User: The target is a glutaredoxin family protein from Mesobacillus zeae.

Target sequence: MRLMGREVIVYTMEHCKFCEEEKEWLKSRGIPYEERNIVDNPSYLHDLEKRGVYGTPFTLIREDAGEEKAIKGFNQDVLEEYLGGMAKR

Starting nanobody, numbered sequentially along the chain: QVQLQESGGGLVQAGGSLRLSCAASGSPIGIFTVGWYRQAPGKLRELVAAINTGGNTYYADSVKGRFTISRDNAKNTVYLQMNSLKAEDTAVYYCNAKKLRYGGYDNYWGQGTQVTVSS

Predicted starting complex, target first:
Amino acid sequence: MRLMGREVIVYTMEHCKFCEEEKEWLKSRGIPYEERNIVDNPSYLHDLEKRGVYGTPFTLIREDAGEEKAIKGFNQDVLEEYLGGMAKR
Amino acid sequence: QVQLQESGGGLVQAGGSLRLSCAASGSPIGIFTVGWYRQAPGKLRELVAAINTGGNTYYADSVKGRFTISRDNAKNTVYLQMNSLKAEDTAVYYCNAKKLRYGGYDNYWGQGTQVTVSS
């Protein structure tokens, strides 16, 4: 079950307008996600650093087969491309 | 906008202790997430410990229970207390400060201090 096996992770921070917009976009489509606030946990900030990412939101989409897609910023077109099939009916 | 200077490295016997200091100038250390990284020859640099602006900490599994990060805002300094040192702790240790800002962060690095653990 690809939808049930797909993990969505969103790295966020306080005072991040686009982080709030992405979370609203995901919730409006019933897409489950894990939020990782980089202010709260230095490990999450390090996750971004390891990937050369310097801004939020940053979204990881992980498949059961180990495939991973990374999305910098709140890019609705790219999110729809990868997550459009996860939306609840 | 912040300059970082590490000190406290050196040669120590296995099982011994060292305390590293990261002294900041140009900005208050308390506005940064501060981390200690280490890099041994031929290895990738790794995060060892970090402390955020709220005082929350992170430790790599390899150092949990042996290393302690702390901050003294009055002295504008972050410390790494390293106990029960092992040969595999030998590395150059770097202080890093991250300033979180709207939608992103900036990095600032020290020059590094060598820690060598002999058996």
């Amino acid at each position: 079950m690809r939808l049930m096996g797909r993990e969505v992770i969103v790295y966020t921070m306080e005072h991040c307008k686009f982080c709030e917009e992405e979370k609203e976009w995901l919730k409006s489509r019933g897409i489950p996600y894990e939020e990782r606030n980089i202010v709260d946990n230095p490990s999450y900030l390090h996750d971004l650093e390891k990937r050369g990412v310097y801004g939020t939101p940053f979204t990881l989409i992980r498949e059961d087969a180990g495939e991973e897609k990374a999305i910098k910023g709140f890019n609705q077109d790219v999110l729809e491309e990868y997550l459009g099939g996860m939306a609840k009916r | 906008q912040v300059q970082l200077q590490e000190s406290g490295g050196g040669l120590v016997q296995a099982g011994g202790s060292l305390r590293l200091s990261c002294a900041a100038s140009g900005s208050p250390i308390g506005i940064f997430t501060v981390g200690w990284y280490r890099q041994a020859p031929g290895k990738l640099r790794e995060l060892v410990a970090a402390i955020n602006t709220g005082g929350n900490t992170y430790y790599a599994d390899s150092v949990k229970g042996r290393f302690t990060i702390s901050r003294d805002n009055a002295k504008n300094t972050v410390y790494l207390q390293m106990n029960s040192l092992k040969a595999e702790d030998t590395a150059v240790y770097y202080c890093n400060a991250k300033k979180l800002r709207y939608g992103g962060y900036d990095n600032y690095w020290g020059q590094g201090t060598q820690v060598t653990v002999s058996s």

All structures and binding effects here are computational predictions, not measurements.

I'm planning to introduce L100P. What happens to binding?

Expert: Predicted binding decreases. The binder's L100, in CDR3, rests against the target's I38, V39 and L45, and with proline no reliable pose emerges. Proline probably reaches this hydrophobic patch poorly and may distort the loop. The starting design remains our template, the best so far.

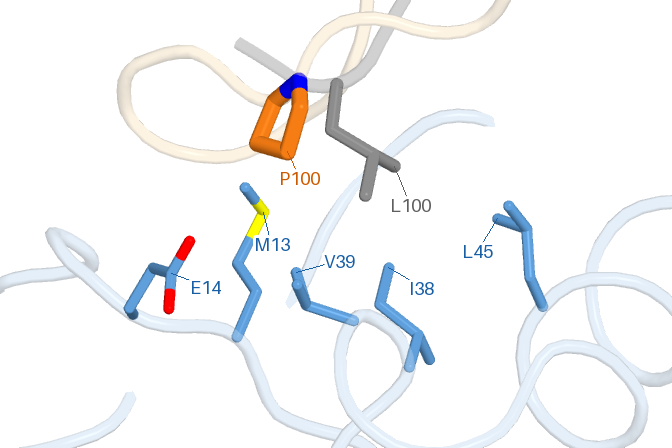
L100P near target I38, V39 and L45, with the old side chain gray, the new one orange and target residues blue. Each close-up shows one of several predicted models, with close polar atoms joined by dashes; the discussion ignores those that don't recur across predictions.

User: If we make Y105F, do we lose affinity?

Expert: Yes, predicted affinity falls. In CDR3, Y105 lies against target L45, L48 and Y54 and hydrogen-bonds to the backbones of V53 and Y54. Phenylalanine gives no dependable pose, which suggests that an aromatic ring here needs its hydroxyl as an anchor.

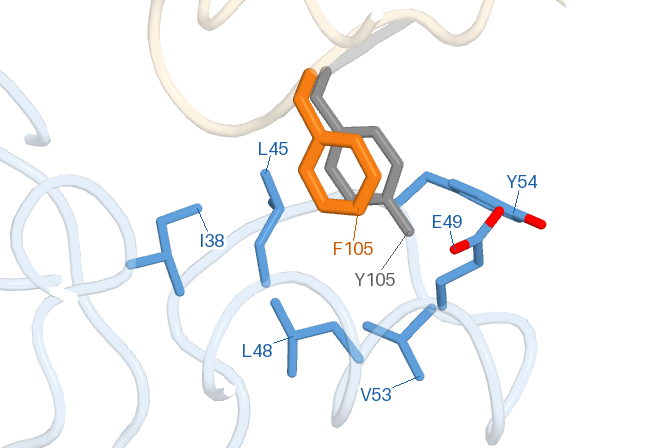
Y105F beside target L45, L48, V53 and Y54.

User: Say we engineered G104S into the binder. Gain, loss, or no real change?

Expert: A predicted gain, and this becomes the template. The CDR3 glycine grazes target M13, Y54, G55 and T56, and serine grazes all but T56. Those contacts don't explain the gain, though serine may steady the loop.

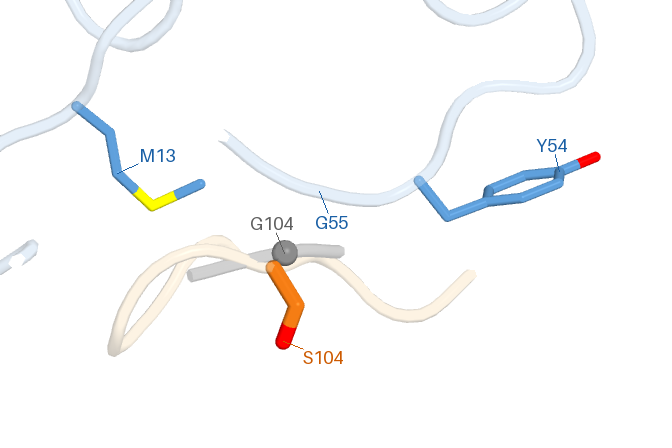
G104S beside target M13, Y54 and G55.

User: If we introduced Y102G, should we expect improvement?

Expert: No, expect a decline. The CDR3 tyrosine only brushes target M13 and H15, while glycine forms backbone hydrogen bonds with E14 and H15. However, binder K98 stops packing against target E49, and binder Y105 against target V53, perhaps because the loop shifts.

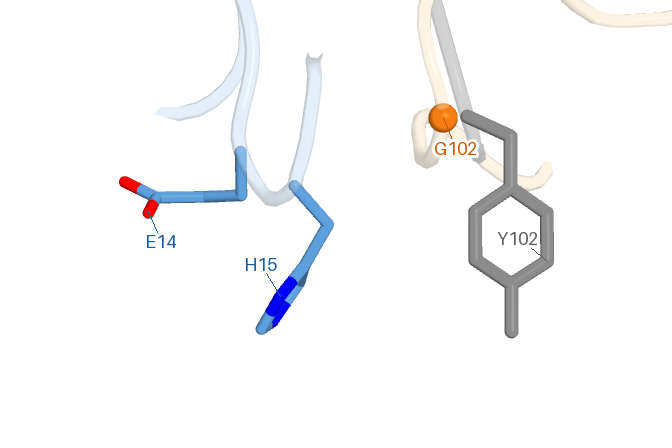
Y102G beside target E14 and H15.

User: True or false: N56L+G103V+S104H strengthens binding.

Expert: False; predicted binding is much weaker, with no trustworthy pose. In the template, CDR2's N56 hydrogen-bonds to the backbone of target D40, G103 pairs backbones with target T56, and S104 sits at the edge of contact. Leucine cannot make that side-chain bond and the CDR3 swaps add bulk, but none can be blamed individually.

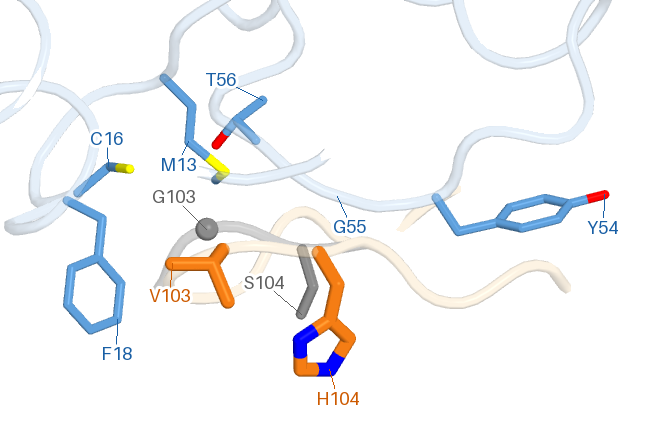
G103V and S104H near target M13, Y54, G55 and T56.

User: Does S104D reduce affinity?

Expert: Yes, it sharply reduces modelled affinity. Aspartate skims target M13, Y54 and G55 just as serine does, so the contacts show no cause. A negative charge may be costly beside these uncharged residues.

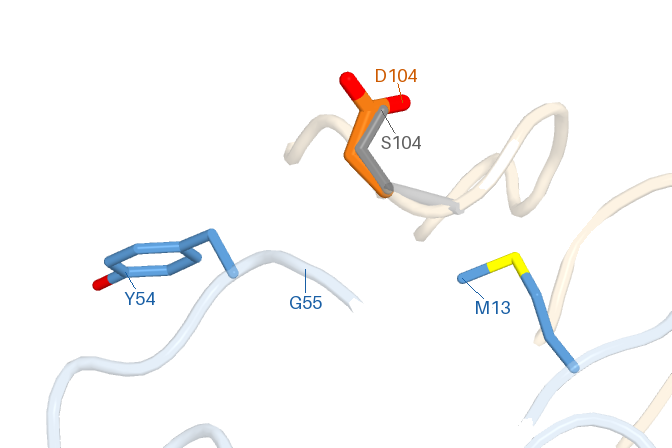
S104D beside target M13, Y54 and G55.

User: I'm planning A50M next. What happens to binding?

Expert: Predicted binding increases, so M50 joins the template. In CDR2, alanine contacts only target P42, while methionine also reaches L45. Binder Y58 gains contact with target H46, although binder K98 loses its packing on target E49. The longer, flexible side chain plausibly fills hydrophobic space along the target's helix.

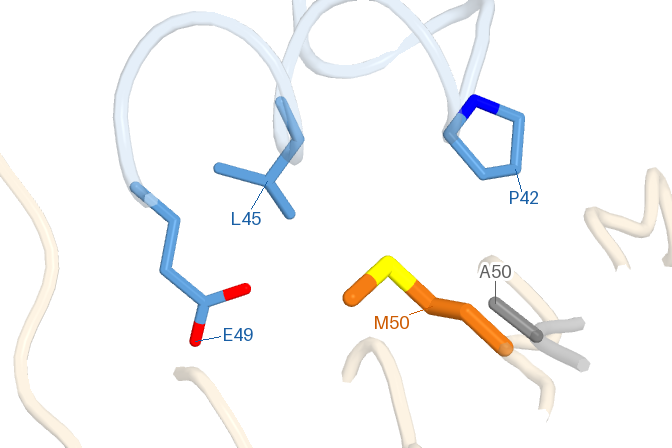
A50M beside target P42, L45 and E49.

User: If we make M50A+Y102G+S104L, do we lose affinity?

Expert: Yes, predicted affinity falls steeply. Alanine gives up target L45, glycine loosens the contact with H15, and leucine touches no more than serine does. Binder N52, Y58 and Y105 also lose packing on target P42, H46 and V53, respectively. Undoing the helpful methionine probably contributes, but the effects are entangled.

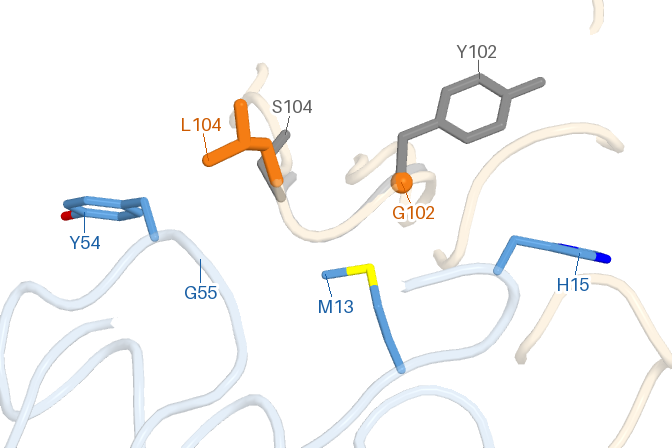
Y102G and S104L near target M13, H15, Y54 and G55.

User: Say we engineered Y102G alone into the current template. Gain, loss, or no real change?

Expert: A predicted loss. Glycine trades the ring's packing on target H15 for backbone bonds to E14 and H15, and binder R101 moves against H15. Binder Y105 again loses target V53, hinting that positions 102 and 105 are coupled.

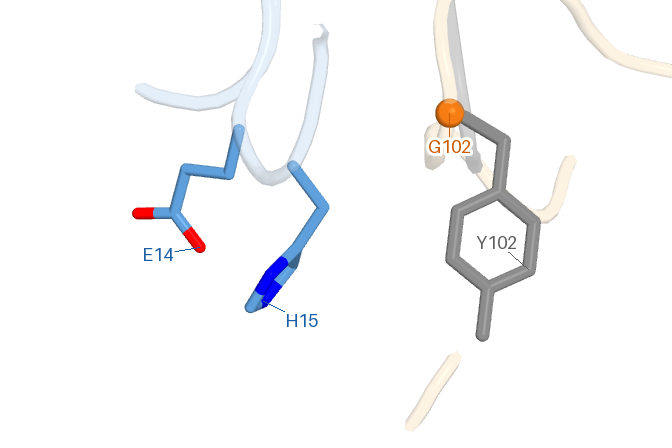
Y102G near target E14 and H15.

User: If we introduced N56S, should we expect improvement?

Expert: No, expect no meaningful change. In this template, N56 simply lies against target P42, and the smaller serine does the same. The template keeps asparagine.

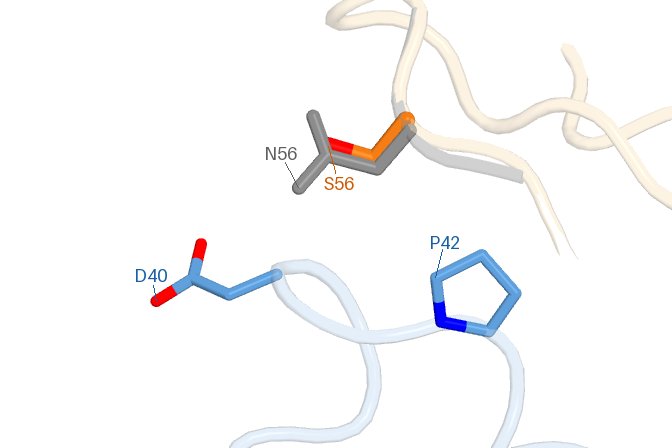
N56S beside target D40 and P42.

User: True or false: T33Y strengthens binding.

Expert: False; computed binding weakens. CDR1's T33 touches target L45. Tyrosine keeps that contact, reaches V39 and hydrogen-bonds to its backbone, but binder L100 loses L45. The ring may crowd a more valuable neighbor.

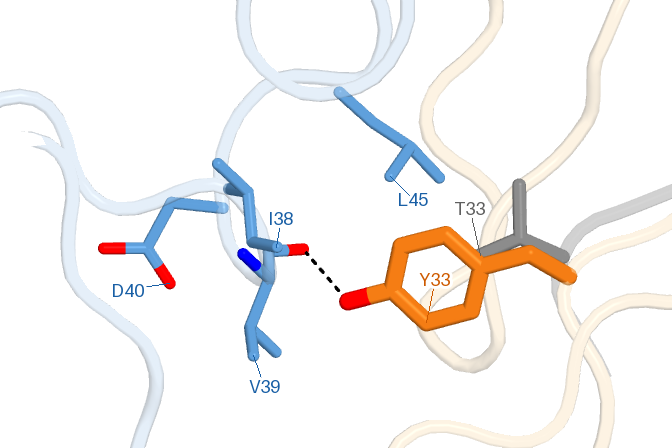
T33Y beside target I38, V39 and L45.

User: Does N56S+Y102G+Y105I reduce affinity?

Expert: No, it raises predicted affinity, and all three swaps enter the template. S56 stays on target P42, while G102 only grazes M13, E14 and H15. I105 gives up tyrosine's contacts with target V53 but keeps L45 and Y54, including the backbone bond, and adds I38. Binder L100 also reaches target M13.

Alone, N56S is neutral and Y102G unfavorable, so the branched isoleucine may fit the hydrophobic patch better. It is never tested alone, however, and may depend on the glycine.

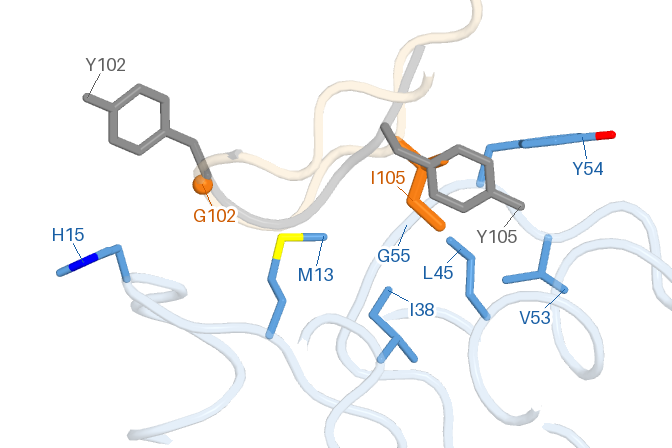
Y105I and Y102G near target H15, I38, L45 and Y54.

User: I'm planning to introduce S56T+Y58T+L100G. What happens?

Expert: Predicted binding drops heavily, and no reliable pose remains. In the template, S56 meets target P42, CDR2's Y58 covers P42, S43 and H46, and L100 meets M13, I38, V39 and L45. Shrinking both large side chains likely strips away much of the packing, though their shares are unknown.

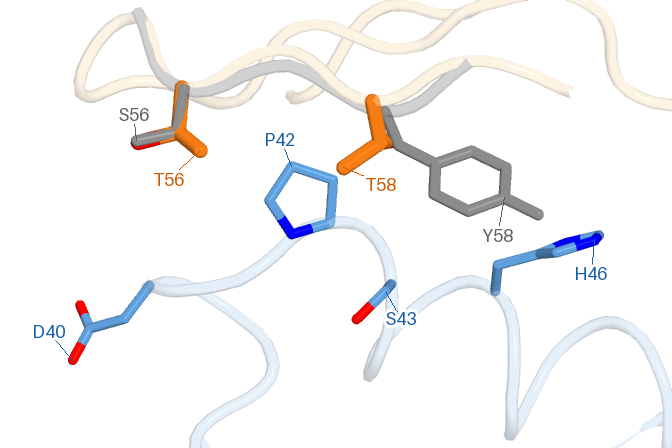
Y58T and S56T, laid onto the template's pose, near target P42, S43 and H46.

User: If we make G103D, do we lose affinity?

Expert: Yes, a large loss is predicted. The backbone bond to target T56 survives, but binder L100 loses target M13. Aspartate may bring charge into a tight spot or strain a turn that suits glycine.

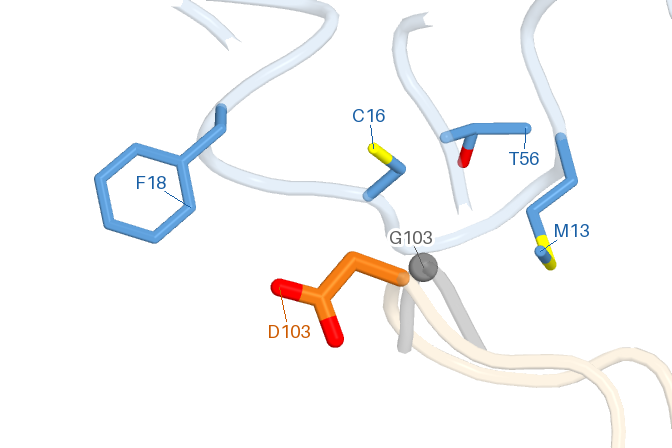
G103D beside target M13, C16, F18 and T56.

User: Say we engineered Y58R into the binder. Gain, loss, or no real change?

Expert: A modelled loss. Tyrosine lies along target P42, S43 and H46, whereas arginine forms salt bridges with E14 and D40 in a different binding pose. Those charge pairs apparently don't make up for the original fit.

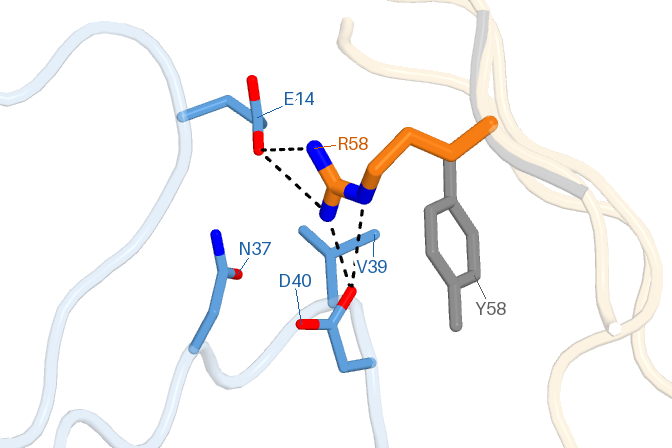
Y58R, with the old binder laid onto the new pose, near target E14 and D40.

User: If we introduced G102P, should we expect improvement?

Expert: No, expect a decline. Proline presses against target H15, where glycine only brushes M13, E14 and H15. Its rigid backbone may cost more than that contact returns.

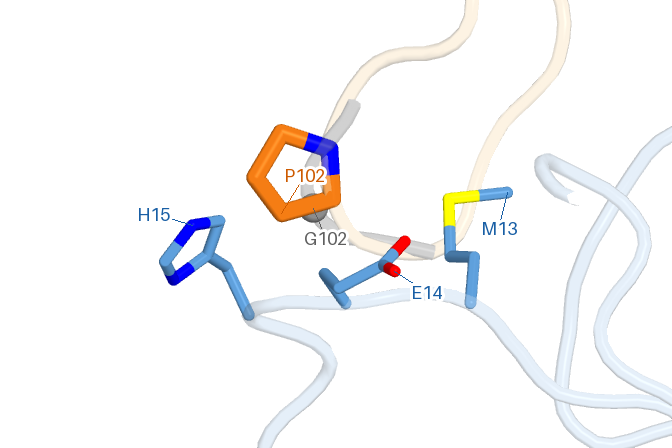
G102P beside target M13, E14 and H15.

User: True or false: T57W+L100Y+G103M strengthens binding.

Expert: False; predicted binding is far weaker, without a credible pose. In the template, CDR2's T57 grazes target P42, L100 occupies the hydrophobic patch and G103 bonds to target T56. Every swap adds bulk, so crowding is plausible, but no single culprit is identifiable.

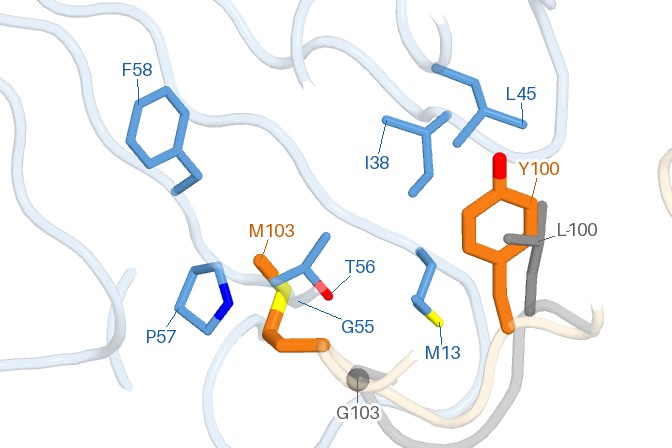
L100Y and G103M, laid onto the template's pose, near target M13, I38, L45 and T56.

User: Does N52L+G102K+I105L reduce affinity?

Expert: Yes, it greatly reduces predicted affinity. In CDR2, leucine replaces N52's hydrogen bonds to the backbones of target V39 and D40 with packing along D40, N41 and P42. K102 makes little contact, and L105 keeps isoleucine's partners while adding target M13 and G55. Binder M50, Y58 and L100 lose target P42, S43 and L45, respectively. Losing the asparagine anchor is a plausible but untested cause.

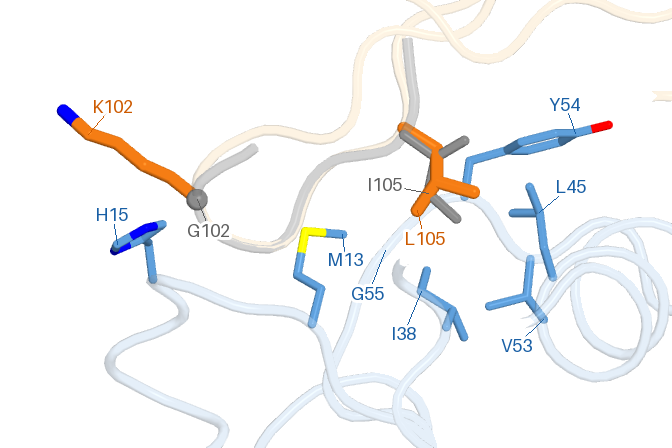
I105L and G102K near target M13, H15, I38, L45 and Y54.

User: I'm planning to introduce G102N. What happens to binding?

Expert: Predicted binding stays put. Like glycine, asparagine only skims target M13 and H15, so its side chain seems to add little. The template keeps glycine.

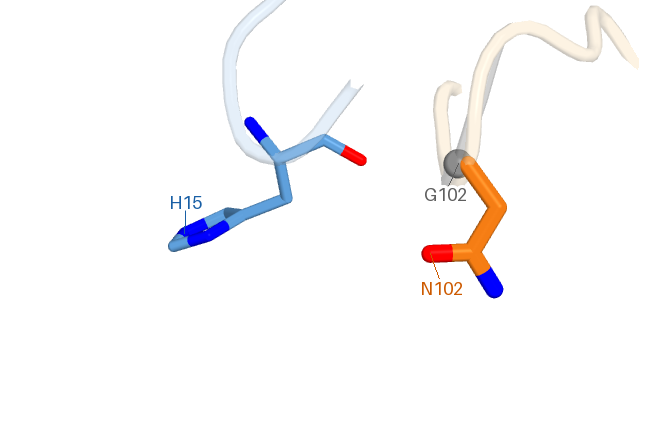
G102N beside target H15.

User: Which design is best overall?

Expert: The template carrying A50M+N56S+Y102G+G104S+Y105I, which has a confidently modelled interface and is predicted to bind far better than the start.

Its sequence: QVQLQESGGGLVQAGGSLRLSCAASGSPIGIFTVGWYRQAPGKLRELVAMINTGGSTYYADSVKGRFTISRDNAKNTVYLQMNSLKAEDTAVYYCNAKKLRGGSIDNYWGQGTQVTVSS

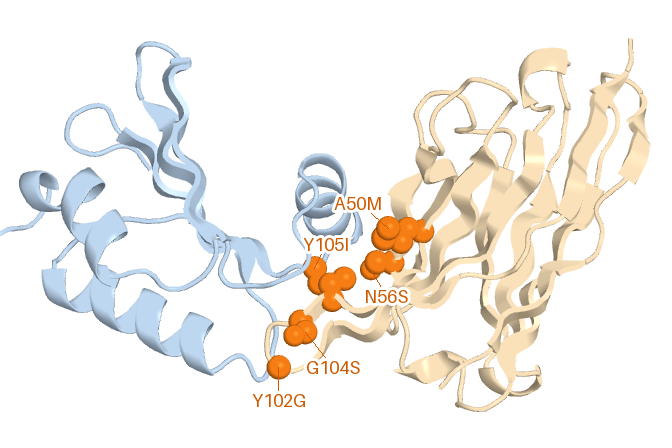
The final complex, with the target pale blue, the binder pale orange and side chains that differ from the start as orange spheres.

User: What does this target want from a binder?

Expert: The predictions favor hydrophobic packing on the target's helix at P42 and L45 and on neighboring M13, I38, V39 and Y54. The binder supplies it through methionine at 50, tyrosine at 58, leucine at 100 and, in the final combination, isoleucine at 105, with compact threonine at 33.

Polar anchors surround that patch. Binder N52 bonds to the backbones of target V39 and D40, while the backbones of binder G103 and I105 pair with target T56 and Y54. Binder Y37 and K98 engage target E49, and binder L47 meets target H46, though these three are never varied.

The models prefer glycine at binder position 103 and serine at 104, and tolerate serine or asparagine at 56 and, in the final loop, glycine or asparagine at 102. They disfavor aspartate at 103 or 104, proline at 100 or 102, tyrosine at 33, arginine at 58 and phenylalanine at 105. A new hydrogen bond or salt bridge tends not to pay when it disturbs the existing packing.